Student: The target is a bacterial XRE-family transcriptional regulator: MPTIYLKRTSPLMAQLGANIARELKKLGITQGELSERSGVAASHISYMVRGHGNPTLATLESLADVFGLSVVELLAADSTSRDKS

The starting design is an antibody Fv: VH: QVQLVQSGAEVKKPGASVKVSCKGSGYSITGSAIHWVRQAPGQRLEWIGEIFALQGVRRYNQKFKGRVTLTVDISASTAYMELSSLRSEDTAVYYCARGKWGLSDDHIWGQGTLVTVSS VL: DVVMTQSPLSLPVTPGEPASISCRSSQSLQRSNGYTFLNWYLQKPGQSPQLLIYGASKRASGVPDRFSGSGSGTDFTLKISRVEAEDVGVYYCMQAFQLLLTFGQGTKVEIK

In silico complex, binder last:
């Protein structure tokens, strides 16, 4: 079933997109590999990396799990402090 | 503490099927893949497959192609592995695990389920 | 398939002495940025596996600092600086570089 992602652009979505791109670079993995490791559709990841969308908390949890981050850390502008849970 | 609790040991005849359950306690099974791994007596650990509950994505070790089915009942917080056409070589302890294999220390394993296939 | 080969397969140790376990992969487990997809697990008698090391060298939460991992590319080492009685069990390396996830044969560590 095709997924329709709500179009939304905001400072938070722009920050999320930047953070996903940063974390991909840190791990040396592609958006396609992030899709494989998270179960999130590659098209949705691409959309979010461009700073768009309105992902569910479940989607954010799945992405954060791959990066070893909390959802709060995944959304944050600065990630110099991190709480493992 | 997050736990994964598996169903009890099973004894099966060759040709039968077994369905092993893996219940998450104290957490949701929706945020990470649930992996299935087995260990036959004296053998190394062997990856069977993974399932992402919310995304509906399933991936299988090709060795088990056509014999294994992974499912999740989200409302019951329970993952299942069904293995059909059992053979004596399928005698093993079957584990479920939640984790991100190599990416973080967030790994939770079930206690294991012994499946014995005897002729 | 990525083949994981451990040595030794059996390692009798004296408490208080160091121990070292080697793991070799049939291909590099390292991404271009240097990150390495290699885990170490301990399976104590009668228990499920527990994670000791991820990313080749990062200790999992709660793992004592006597355990350390090193290596890159295809050659990896787990070291126990001073073996304790509770460290007995079978140690496995595992690669998460690509599916199919694959494990080494295991190294049985026991007190002599």

How does it sit on the target?

Tutor: The structures and binding outcomes here are computational estimates, and none has been measured. Numbering runs sequentially along each chain. Antibody residues carry HC or LC, for heavy or light chain, and unprefixed residues are the target's.

HC R98 and HC K100 form salt bridges with D65, while HC F52 lies against R37, S38 and G39. HC L103 covers L27 and V66. The light chain's first loop meets K25 through G28, and its third hydrogen-bonds to R37.

Student: In CDR-L1, LC R31 touches G28 and pairs with E33, close to R37. Is HC F52R/LC R31K, which also replaces that ring against R37 through G39, a stronger or weaker binder than the start?

Tutor: Stronger, by prediction, and both substitutions carry forward. HC R52 hydrogen-bonds to the R37 backbone and gains a salt bridge with D65. LC K31 keeps its E33 pairing without crowding the positive R37. Better charge matching at either site could explain the gain.

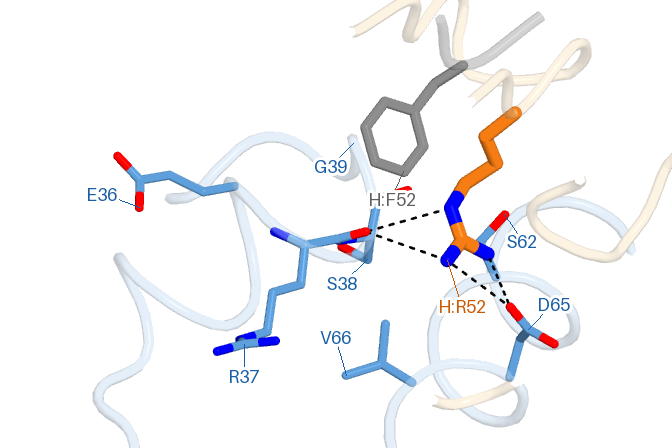
HC F52R near R37, S38 and D65, with the old side chain gray, the new one orange and target residues blue. Dashes in these pictures mark polar contacts in a single prediction; the text follows the consensus of the predictions, so the two can differ.

Student: HC Q55, in CDR-H2, touches G39 and hydrogen-bonds to S62. Consider HC Q55W. Does it raise, lower or preserve binding?

Tutor: It lowers predicted binding. Tryptophan rests against V40 and gives up G39 and S62, probably fitting poorly beside these small residues.

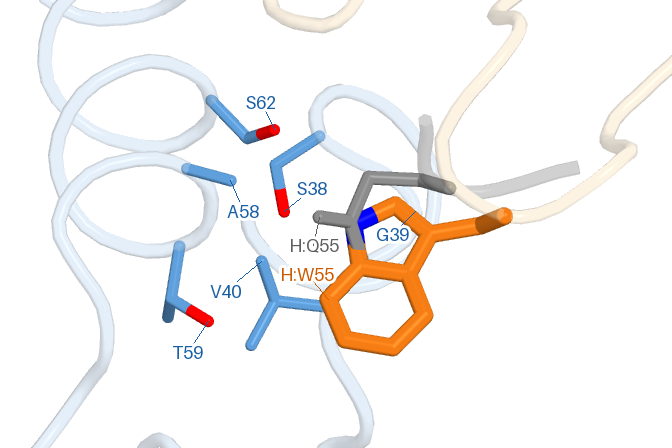
HC Q55W beside G39, V40 and S62.

Student: HC L103, in CDR-H3, covers L27 and V66. Give me a call on HC L103M: keep, cut or indifferent?

Tutor: Indifferent; modelled binding is flat, so leucine stays. Methionine keeps both contacts and also reaches R37. Either hydrophobic side chain seems to serve this patch.

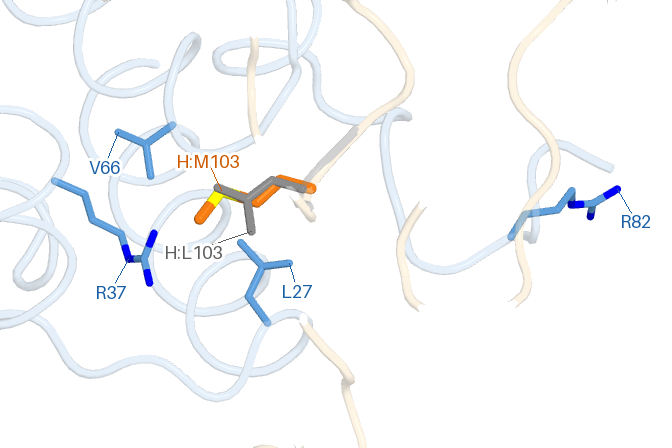
HC L103M with L27, R37 and V66.

Student: HC R59 hydrogen-bonds to the E36 backbone, and LC Y35 rests on L27. Any binding benefit from HC R59Q/LC Y35L?

Tutor: None. It is a large predicted liability, and no reliable bound arrangement emerges. The shorter side chains may fall short of their partners, but the blame cannot be divided.

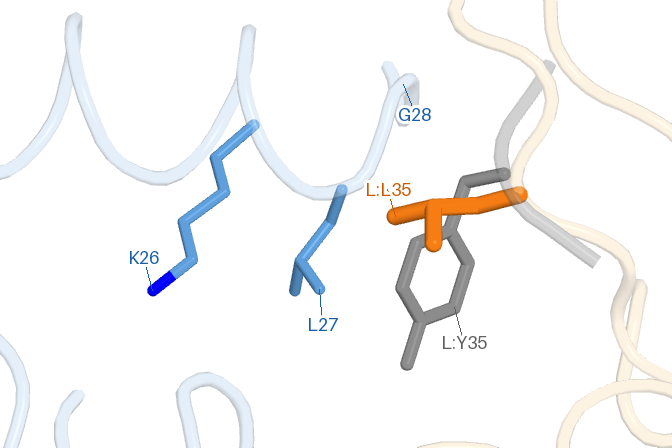
LC Y35L near K26, L27 and G28.

Student: HC G31, in CDR-H1, only grazes E61, S62 and D65. Is HC G31N stronger or weaker than the best design so far?

Tutor: Weaker in the prediction. Asparagine makes contact with E61, which doesn't explain the loss. The loop may need glycine's small size or backbone freedom.

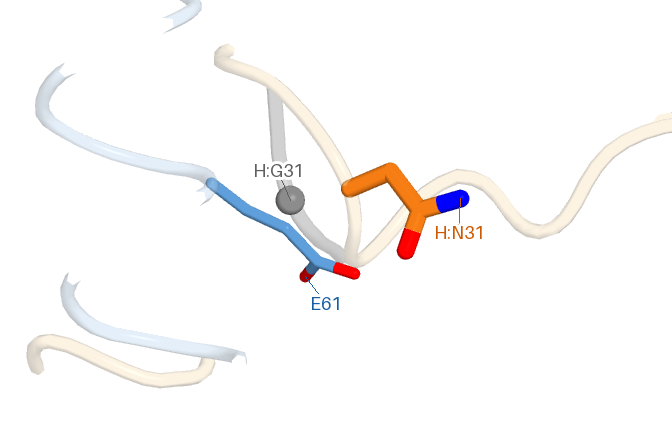
HC G31N next to E61.

Student: LC N33 hydrogen-bonds to the backbone of K25 and K26, and the LC A96 backbone bonds to R37. What does LC N33Q/A96W do to binding?

Tutor: It is predicted to lower it. LC W96 keeps its backbone bond, but LC Q33 has no lasting contact. The antibody shifts, bringing HC W101 onto L27, F67 and G68, while HC L103 leaves its patch and HC K100 loses its salt bridge. Either glutamine's length or tryptophan's bulk could be responsible.

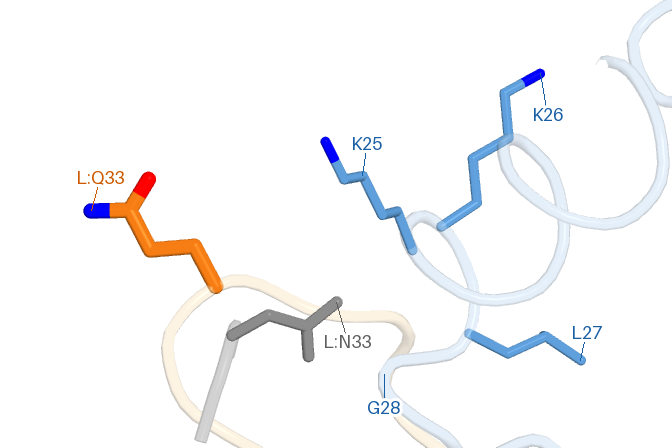
LC N33Q alongside K25 through G28.

Student: HC R52 bonds to the R37 backbone, and both it and HC K100 pair with D65. Keep, cut or indifferent on HC R52F/K100R?

Tutor: Cut; computed binding worsens. Phenylalanine returns to R37, S38 and G39, and HC R100 bonds to the D65 backbone. Neither position retains its salt bridge, which is the likely cost.

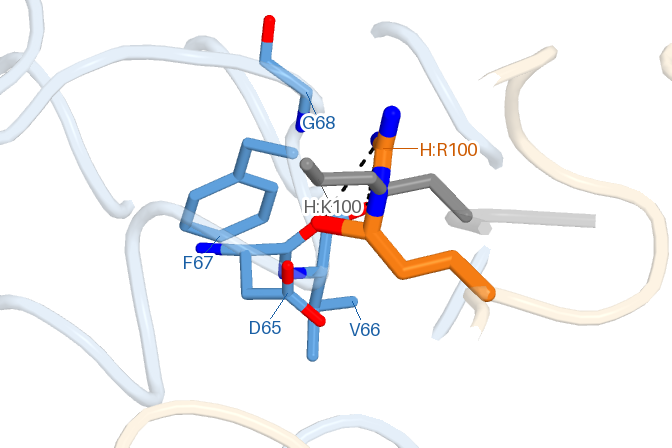
HC K100R with D65, V66 and G68.

Student: Any benefit from HC R52F/Q55N, replacing that same arginine and the glutamine bonded to S62?

Tutor: None; it is a predicted liability. HC F52 again cannot pair with D65, and the shorter HC N55 bonds to the G39 backbone instead of S62. Both designs that restore phenylalanine lose ground, suggesting that the arginine matters, though neither isolates it.

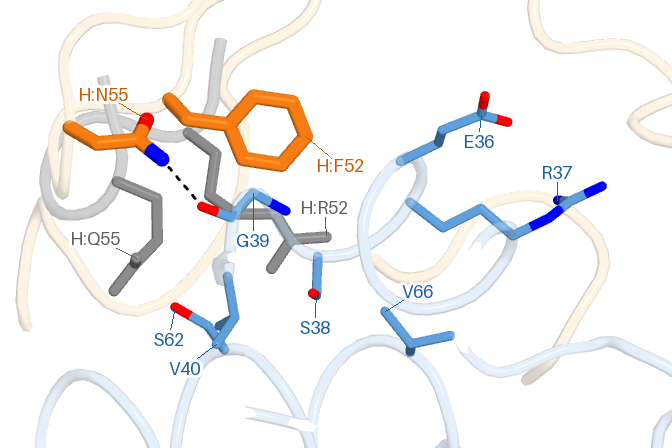
HC R52F/Q55N near R37, S38, G39 and S62.

Student: HC R59 holds the E36 backbone, and HC K100 touches D65 and G68. Is HC R59Y/K100R a stronger or weaker binder?

Tutor: Far weaker, as modelled, with no dependable placement on the target. Tyrosine may fail to replace arginine's backbone bond, but HC K100R could also contribute.

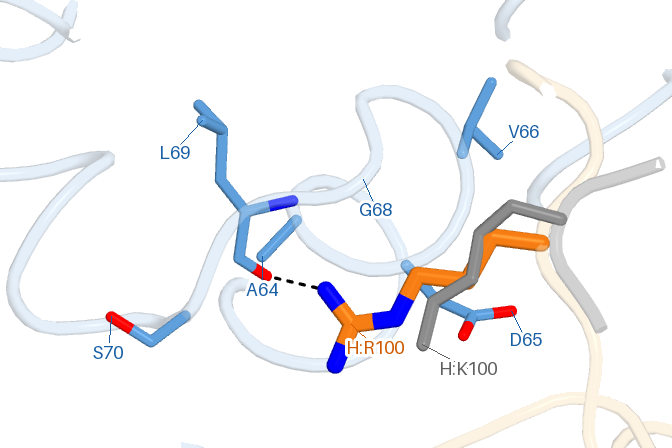
HC K100R near A64, D65, V66 and G68.

Student: HC R52 links R37 and D65, while HC S104 just brushes G68. Consider HC R52Y/S104Y. Is binding raised, lowered or preserved?

Tutor: Predicted binding drops sharply, and the complex is too uncertain to read contacts from. Losing a positive charge near D65 and making room for two rings are both plausible costs.

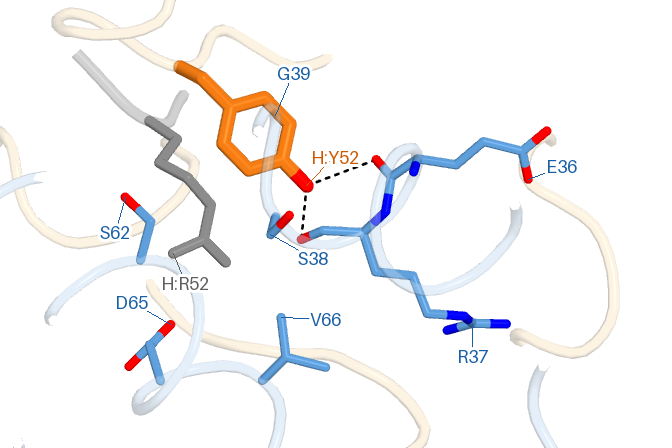
HC R52Y among R37, S38, S62 and D65.

Student: HC G31 skims E61, S62 and D65, and LC Y35 leans on L27. What is your call on HC G31N/LC Y35D?

Tutor: Cut; expected binding worsens greatly, with no clear way of docking. HC G31N was unfavorable alone, and the larger drop suggests that a charged aspartate is a poor neighbor for hydrophobic L27.

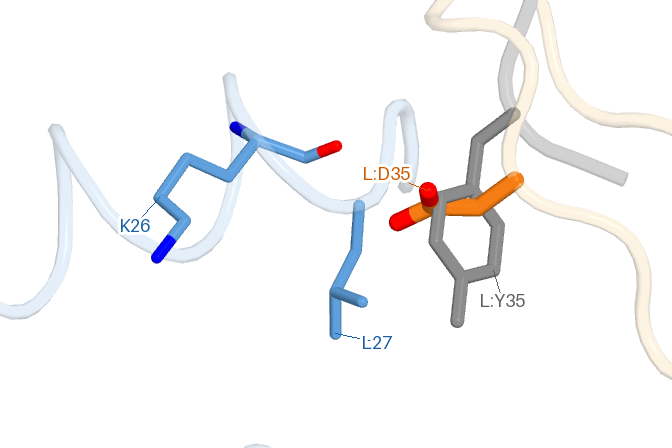
LC Y35D beside K26 and L27.

Student: Any benefit from HC R59Y/LC Y35W, at the positions meeting the E36 backbone and L27?

Tutor: None. The predicted penalty is large, and the bound geometry is unresolved. Every design changing either residue has fared badly, but always with a second substitution, so tryptophan's own effect is unknown.

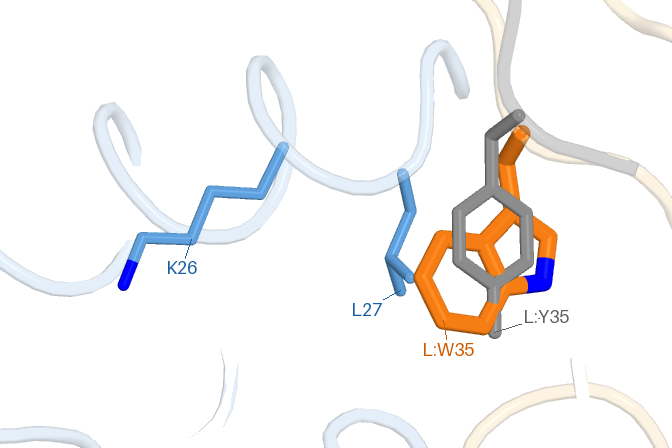
LC Y35W near K26 and L27, with the variant laid onto the earlier design's pose.

Student: HC S32 makes only glancing contact with D65, whereas HC K100 forms a salt bridge to it. Is HC S32R/K100Y stronger or weaker than the best design so far?

Tutor: Stronger, by prediction, and both substitutions carry forward. HC R32 forms salt bridges with E61 and D65, lies against A64 and bonds to the L69 backbone. HC Y100 has no stable contact here, and HC Q55 loses its S62 hydrogen bond. Arginine looks well suited to this acidic helix, but the gain belongs to the pair.

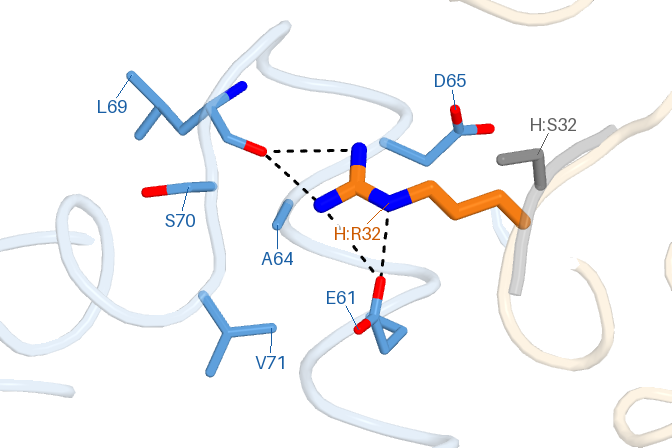
HC S32R with E61, A64, D65 and L69.

Student: HC R32 now spans E61 and D65, and HC Q55 touches G39 and S62 and bonds to the A58 backbone. Does HC R32S/Q55M raise, lower or preserve binding?

Tutor: It roughly preserves predicted binding, so the best design so far stands. Serine still touches D65, while methionine lies along G39, V40 and S62. That packing may offset the lost salt bridges, or HC R32 may matter less than its contacts suggest.

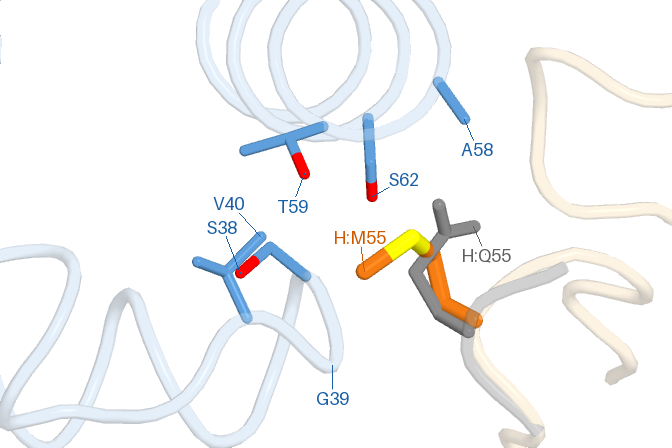
HC Q55M beside G39, V40 and S62.

Student: HC R32 pairs with E61 and D65, and HC R52 engages R37, S38, S62 and D65. Keep, cut or indifferent on HC R32I/R52N?

Tutor: Cut; modelled binding worsens. Isoleucine touches D65 and asparagine keeps the S62 bond, but neither can form a salt bridge. Removing both charges probably leaves the acidic helix poorly matched.

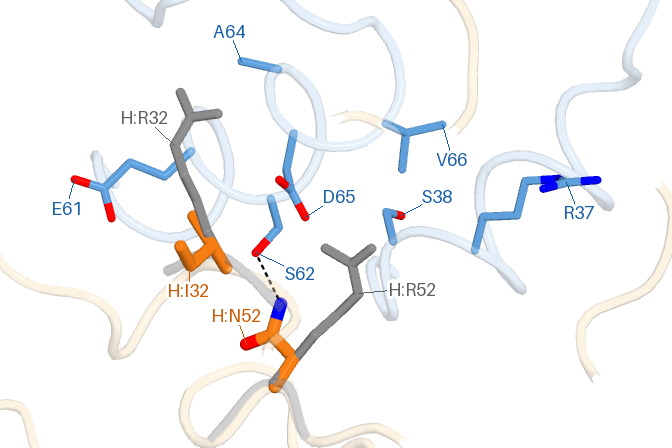
HC R32I/R52N near R37, E61, S62 and D65.

Student: HC Y100 has no settled partner, and the LC F97 backbone bonds to R37. Any benefit from HC Y100I/LC F97Y?

Tutor: No predicted benefit and no harm, so neither is adopted. HC I100 also lacks a steady contact, and LC Y97 only grazes R37. Elsewhere, hydrogen bonds form to the S38 and G68 backbones while HC R32 loses its E61 salt bridge and L69 bond. These changes may cancel out.

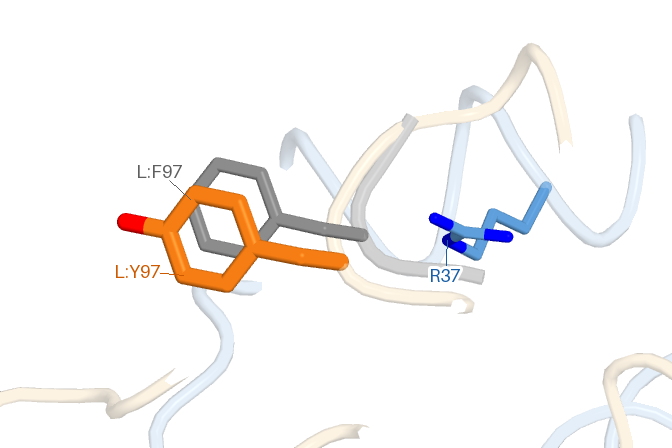
LC F97Y next to R37.

Student: HC D105, in CDR-H3, has no consistent contact with the target. Is HC D105K a stronger or weaker binder?

Tutor: Stronger in the prediction, and it is kept. Lysine only brushes G68 and E73, and HC S104 loses its packing against G68, so direct contacts explain little. Replacing a negative charge with a positive one near E73 and the acidic helix may improve longer-range attraction.

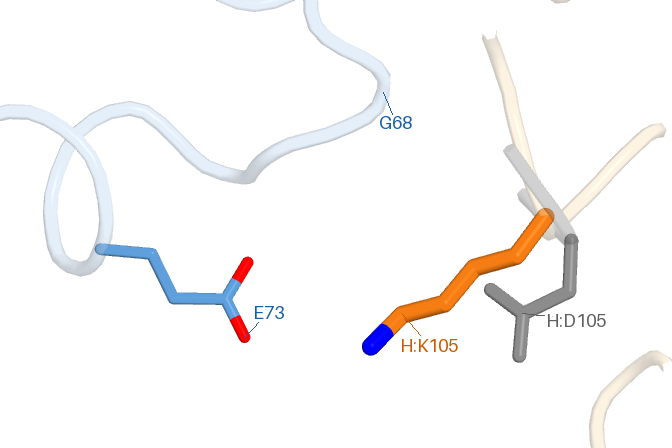
HC D105K near G68 and E73.

Student: Which design comes out best overall?

Tutor: The one carrying HC S32R/F52R/K100Y/D105K and LC R31K: VH: QVQLVQSGAEVKKPGASVKVSCKGSGYSITGRAIHWVRQAPGQRLEWIGEIRALQGVRRYNQKFKGRVTLTVDISASTAYMELSSLRSEDTAVYYCARGYWGLSKDHIWGQGTLVTVSS VL: DVVMTQSPLSLPVTPGEPASISCRSSQSLQKSNGYTFLNWYLQKPGQSPQLLIYGASKRASGVPDRFSGSGSGTDFTLKISRVEAEDVGVYYCMQAFQLLLTFGQGTKVEIK

It is predicted to bind far better than the start, with a confidently modelled interface. In this complex HC Y100 does hydrogen-bond to R37 and rest against R37 and V66, although those contacts were not steady earlier.

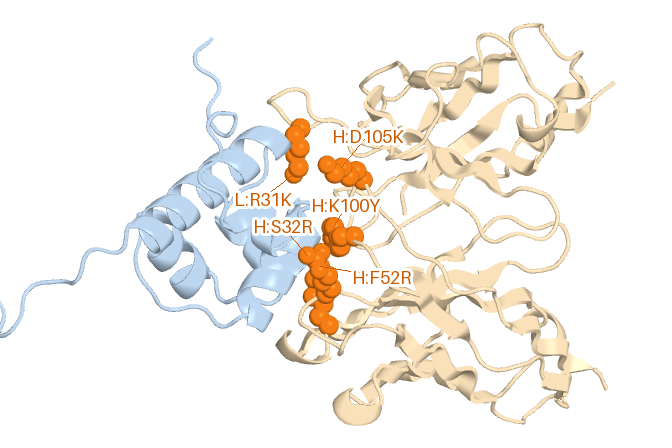
The whole final complex, with the target pale blue, the binder pale orange and side chains that differ from the start as orange spheres.

Student: So what does this target want from a binder?

Tutor: The predictions favor positive charge facing its acidic residues: arginine at HC 52 for D65, lysine at LC 31 for E33, and lysine at HC 105 near E73, the only gain traced to a single substitution. Arginine at HC 32 reaches E61 and D65, though serine does about as well when HC 55 is methionine. HC 100 need not be charged in this setting, and accepts tyrosine or isoleucine.

Around L27 and V66, they favor leucine or methionine at HC 103 and keeping tyrosine at LC 35. The target's exposed backbone suits asparagine at LC 33 and arginine at HC 59, although the evidence for these last three positions comes from paired substitutions.

They argue against tryptophan at HC 55, asparagine in place of HC G31, an acidic side chain beside L27, and removing the charges at HC 32 and HC 52 together.